Client: The target is the thiol:disulfide interchange protein DsbA/DsbL from the Vibrio harveyi group. The site spans a helical face, an adjoining strand and nearby loops.

Target sequence: PKQGKQYEVLPVSLQEYDLAPLTEAFALTCGHCRSMEEFVPQIESLTDQSVEKMHVTFNESAQVSAIIFYTAVMQLESTPDKAFMADLFTAVQMGADATAEERQIAVEKAFESRNLISPYHLDEAQQKTLFEYITKAEAITTRGQINSVPAFIVN

Starting minibinder: NEKQAEKNKKKRKRLRKEEEKYVGLFSGEEIEEITLIAIKRETKYIVEGVKEVREEKRRLRKKGKKASEHAIVVFTFRAAYVEVLPEEHKKKQ

Consultant: All structures and outcomes here are computed, not measured. Residues belong to the binder unless I call them the target's.

Client: How do T43W and R54M change binding?

Consultant: In the second helix, T43 touches target I43, while R54 hydrogen-bonds to target T47 and Q49. Predicted binding erodes sharply, and no reliable pose emerges. Tryptophan may crowd the interface, and methionine cannot replace those bonds; either could be responsible.

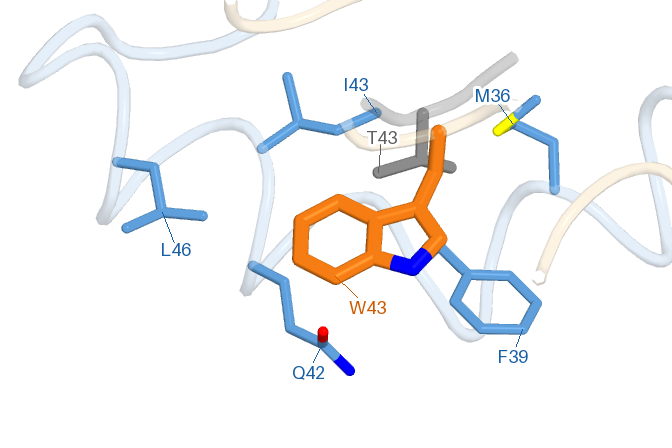
T43W near target F39, I43 and L46, with the old side chain gray, the new orange and target residues blue. The close-ups each come from a single predicted structure, whose polar contacts are dashed; some don't hold up in repeat predictions, and the text doesn't count them.

Client: Do H70L and E83A bring stronger binding than the baseline?

Consultant: Loop residue H70 hydrogen-bonds to target L10, L14 and N155; E83, in the third helix, grazes target Q6. No, predicted binding roughly matches the baseline. L70 keeps only faint contacts and A83 nothing steady, suggesting neither original side chain is essential.

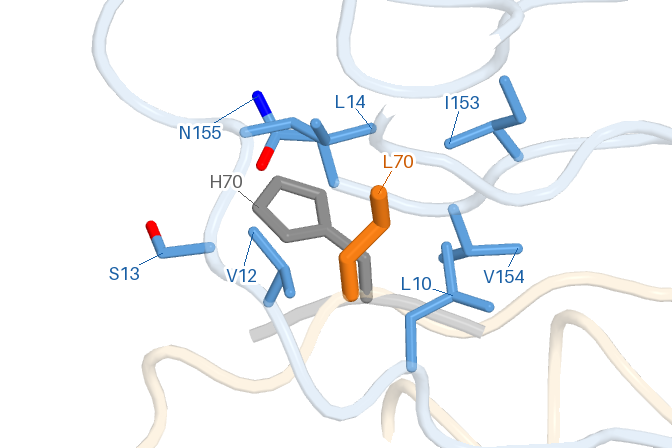
H70L near target L10, L14 and N155.

Client: Could V73F cost the binder some grip?

Consultant: V73, on the strand, touches target Y7 and pairs backbones with target F152. No, the predicted grip tightens greatly, making this the baseline. F73 lies against target Y7 and V9 and now pairs with target V154. The larger side chain may favor a different strand alignment.

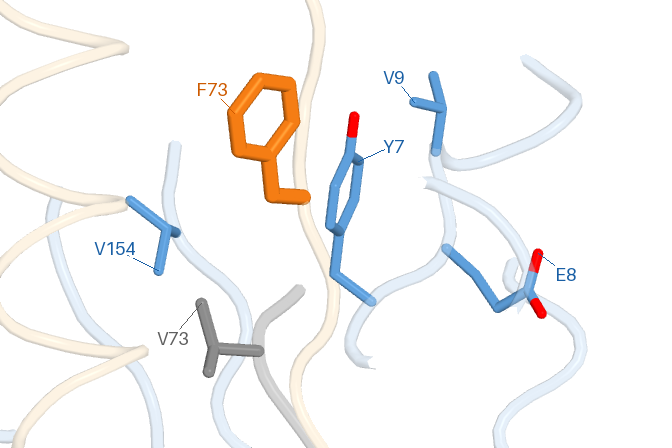
V73F near target Y7, V9 and V154, with the old binder overlaid on the new pose.

Client: What do N8Q and F73Y do to binding?

Consultant: N8, in the first helix, starts out contacting target T142 and N147; F73 meets target Y7, V9 and V154. They erode predicted binding, so the baseline stands. Q8 touches target T142, Q145 and N147, and Y73 keeps phenylalanine's partners. The contacts don't explain the decline.

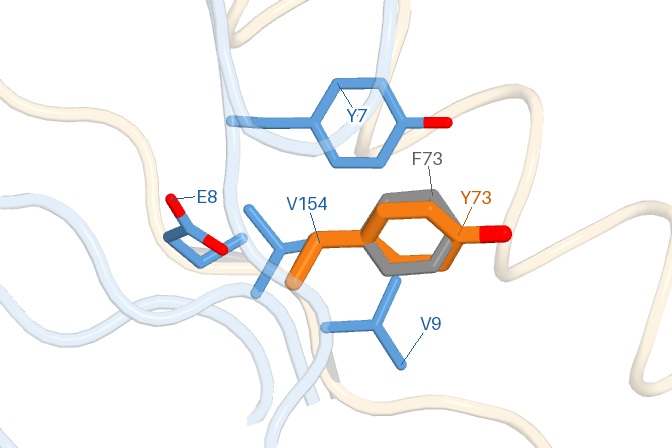
F73Y near target Y7, V9 and V154.

Client: Does combining I72M with E83L strengthen binding?

Consultant: Loop residue I72 touches target L10 and N155, and E83 now hydrogen-bonds to target Q6. No, predicted binding weakens greatly. The pose shifts, M72 switches its backbone pairing from target L10 to target E8, and L83 has no stable partner. Disturbed strand alignment is a plausible cause.

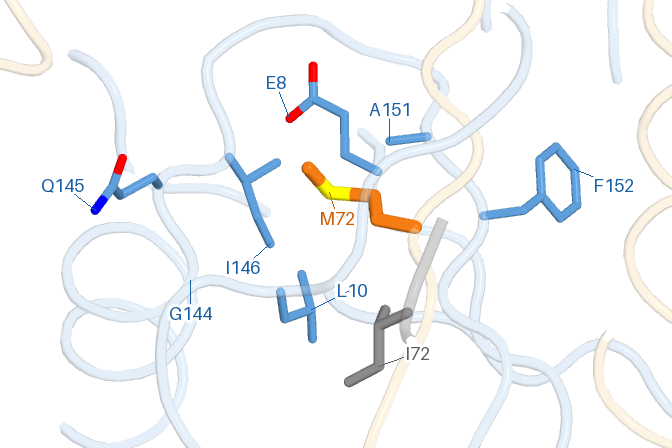
I72M near target E8, L10 and I146, with the old binder overlaid on the new pose.

Client: Could A5H loosen the grip?

Consultant: A5, in the first helix, only brushes target T142. No, the modelled grip stays much as before. Histidine also just brushes it, so this position seems peripheral.

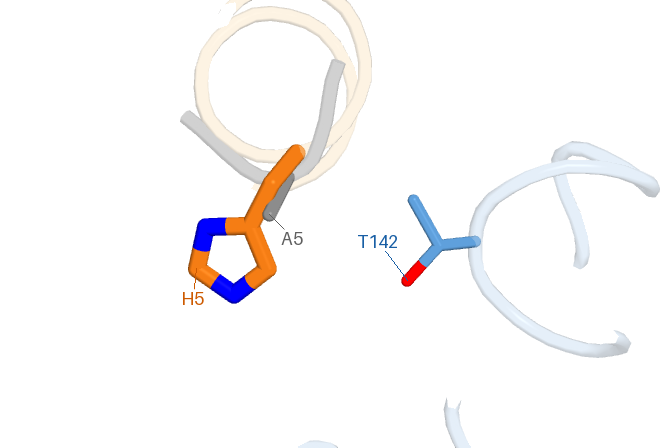
A5H near target T142.

Client: Explain briefly how E42F and F73R change binding.

Consultant: E42, in the second helix, skims target M36, P150, A151 and F152; F73 rests on target Y7 and V9. They boost predicted binding, and both carry forward. F42 settles against target M36, P150 and F152, while R73 hydrogen-bonds to target Y7 and retains the backbone pairing. That nonpolar patch plausibly suits a ring better than a charge, but neither substitution earns the credit alone.

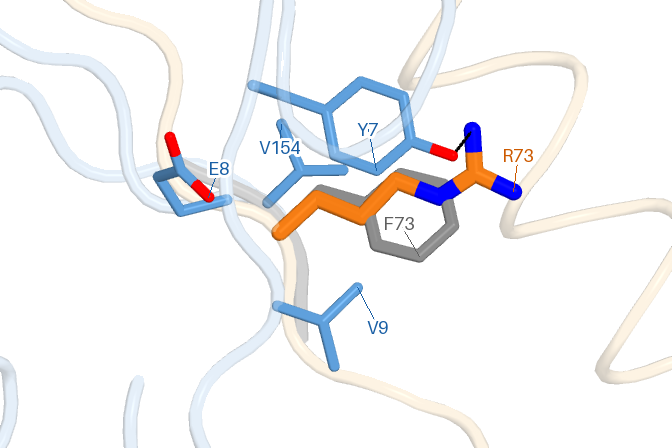
F73R near target Y7, V9 and V154.

Client: Do I72E and E83M improve on that baseline?

Consultant: I72 touches target L10, L14 and N155; E83 bonds to target Q6. No, expected binding is about equal. E72 keeps its pairing with target L10 and adds hydrogen bonds to target L14 and Q15, while M83 and H70 lose bonds. Gains and losses may cancel.

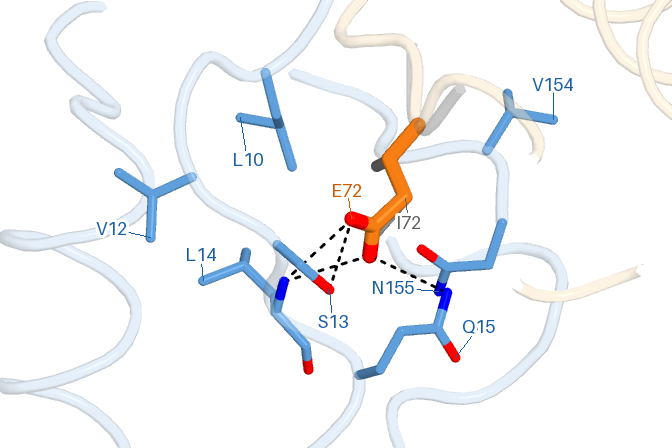
I72E near target L10, L14 and Q15.

Client: Might T76S and Y81Q cost some grip?

Consultant: T76, on the strand, lightly contacts target Q6, S148, P150 and A151; Y81, in the third helix, leans on target H32. No, the predicted grip holds about steady. S76 behaves like threonine, and Q81 hardly reaches target H32, suggesting the tyrosine's contact is dispensable.

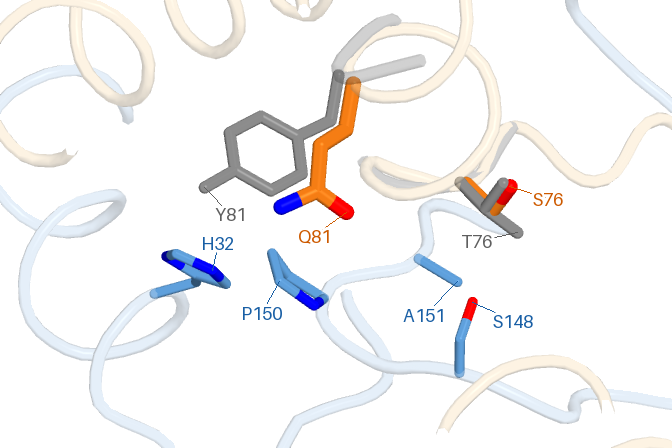
T76S and Y81Q near target H32, S148 and P150.

Client: How does I72L affect binding?

Consultant: I72 still sits against target L10, L14 and N155. Predicted binding is left essentially as is. Leucine keeps those neighbors and the backbone pairing, as seems reasonable for a similarly sized nonpolar residue.

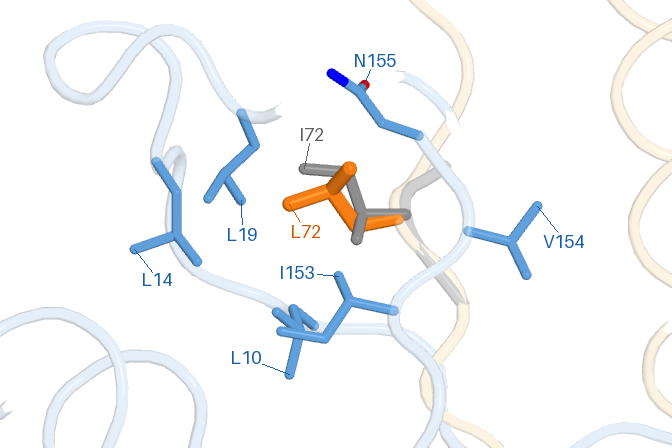
I72L near target L10, L14 and N155.

Client: Does a design with N8Q and S68M bind more strongly?

Consultant: In this baseline N8 touches target E8, and loop residue S68 hydrogen-bonds to target Q15. No, computed binding weakens. Q8 contacts target T142 and N147 instead, while M68 keeps the backbone bond but loses serine's side-chain bond. Both designs containing N8Q fare worse, which casts suspicion on it without isolating it.

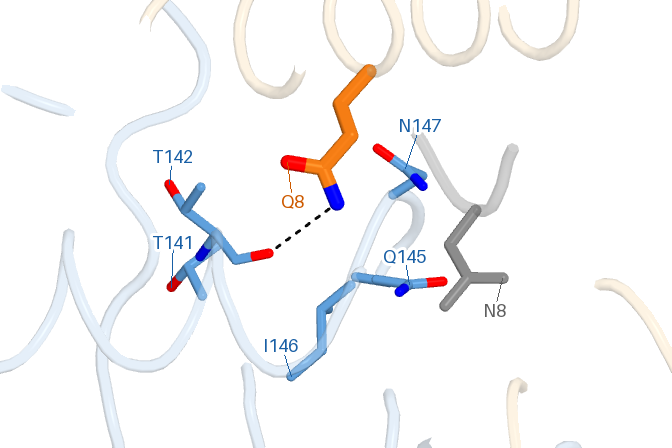
N8Q near target T142 and N147, with the old binder overlaid on the new pose.

Client: Could T76W and A79E reduce the grip?

Consultant: T76 has only glancing contacts around target S148 and A151; A79, in the third helix, touches target Q6. Yes, the predicted grip loosens. W76 reaches target E8, I146, S148 and A151, and E79 touches target K5 and Q6, but F42 loses target P150. Added bulk may disturb packing nearby.

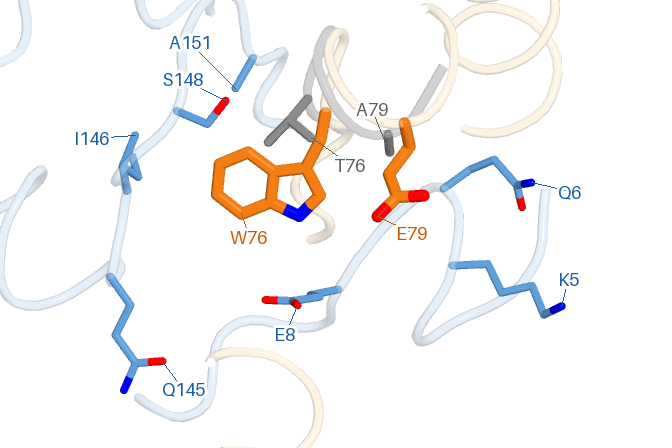
T76W and A79E near target K5, Q6, I146 and S148.

Client: What happens to binding with T76M and F77V?

Consultant: T76 is loosely engaged, whereas F77, in the third helix, rests against target H32 and P150. Predicted binding declines. M76 touches target A151; V77 keeps target P150 but loses target H32. Losing the ring's reach could matter, as could enlarging position 76.

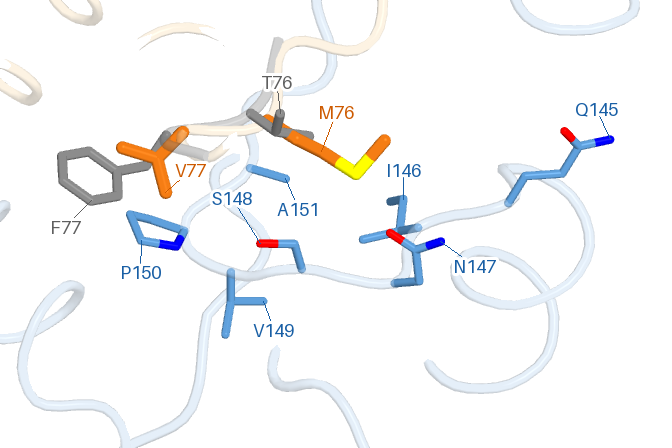
T76M and F77V near target S148, P150 and A151.

Client: Do K51R and R73L yield stronger binding?

Consultant: K51, in the second helix, grazes target L46; R73 bonds to target Y7 and V154. No, modelled binding roughly matches the baseline. R51 remains marginal. L73 loses the hydrogen bond to target Y7 but still touches it and keeps the backbone pairing, so that bond seems optional.

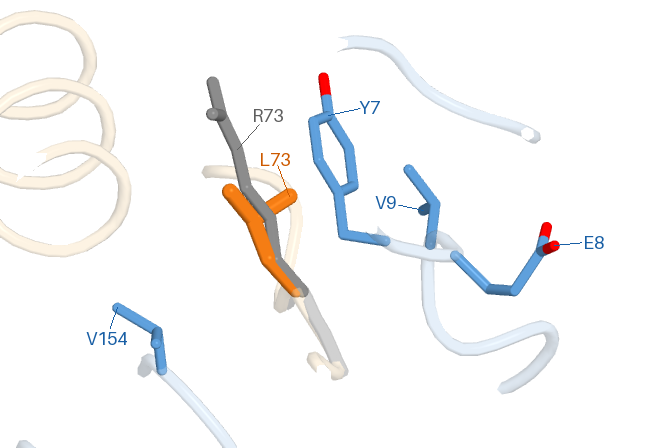
R73L near target Y7 and V154.

Client: Could T43I and P86K weaken the hold?

Consultant: T43 touches target I43; P86, in the third helix, has no lasting target contact. No, the predicted hold tightens, and this becomes the baseline. The new isoleucine meets both target F39 and I43, plausibly suiting that oily surface without tryptophan's bulk. K86 makes no steady contact, though removing proline might help its helix.

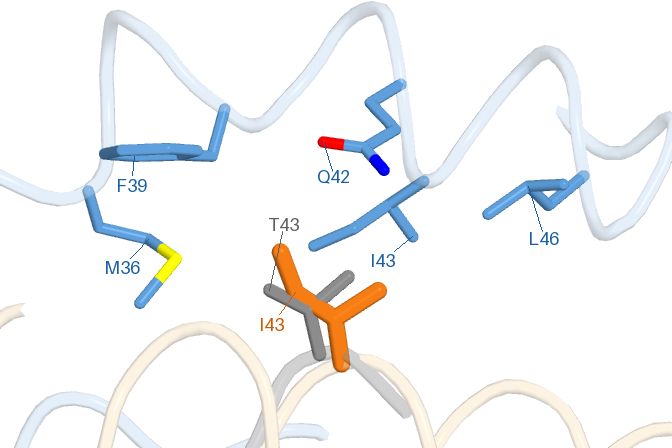
T43I near target F39, I43 and L46.

Client: How do F42V and R78Q alter binding?

Consultant: F42 covers target M36, P150 and F152; R78, in the third helix, touches target S148. They leave predicted binding about the same. Q78 retains its neighbor, while V42 only skims target M36. The ring thus seems unnecessary; removing glutamate may have mattered more earlier.

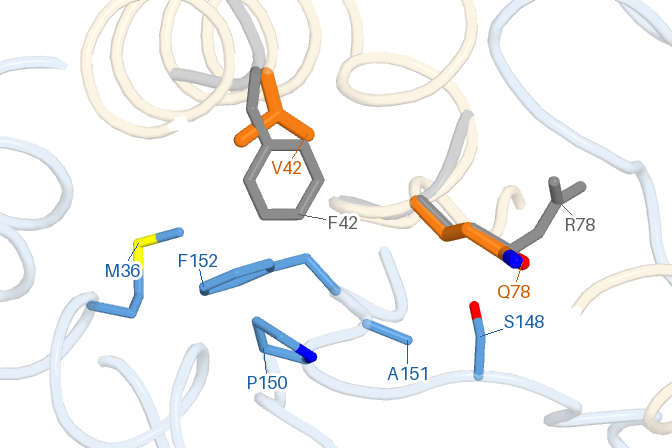
F42V and R78Q near target M36, S148, P150 and F152.

Client: Which design comes out best overall?

Consultant: The one carrying E42F, T43I, V73R and P86K. Its predicted binding is far better than the start's, with a confidently modelled interface.

Final sequence: NEKQAEKNKKKRKRLRKEEEKYVGLFSGEEIEEITLIAIKRFIKYIVEGVKEVREEKRRLRKKGKKASEHAIRVFTFRAAYVEVLKEEHKKKQ

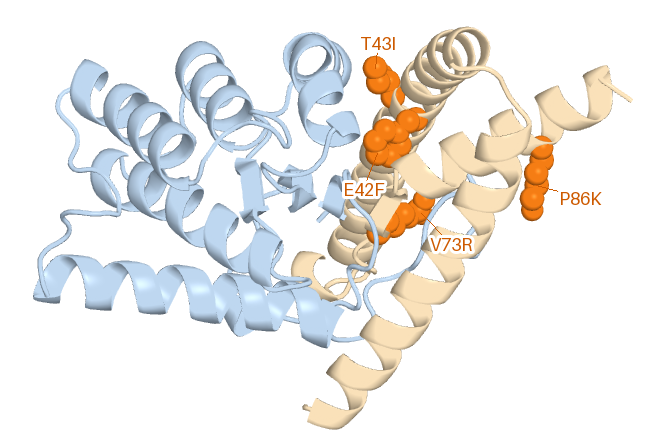
The final complex, with the target pale blue, the binder pale orange and side chains differing from the start as orange spheres.

Client: What does this target want from a binder?

Consultant: The predictions favor backbone pairing of binder positions 72 to 77 with target L10, V154, E8, F152 and P150. Position 73, against target Y7, gives the clearest gain when phenylalanine replaces valine, and arginine or leucine also appears workable. Position 72 accepts isoleucine, leucine and apparently glutamate.

They also favor a nonpolar helix face against target M36, F39, I43 and F152, with isoleucine at binder position 43 and phenylalanine or valine at 42. Keeping N8, R54, S68, F77 and a small residue at 76 looks prudent. Tryptophan at 43, methionine at 72, tyrosine at 73 and bulk at 76 look best avoided, although each of these warnings comes from paired substitutions.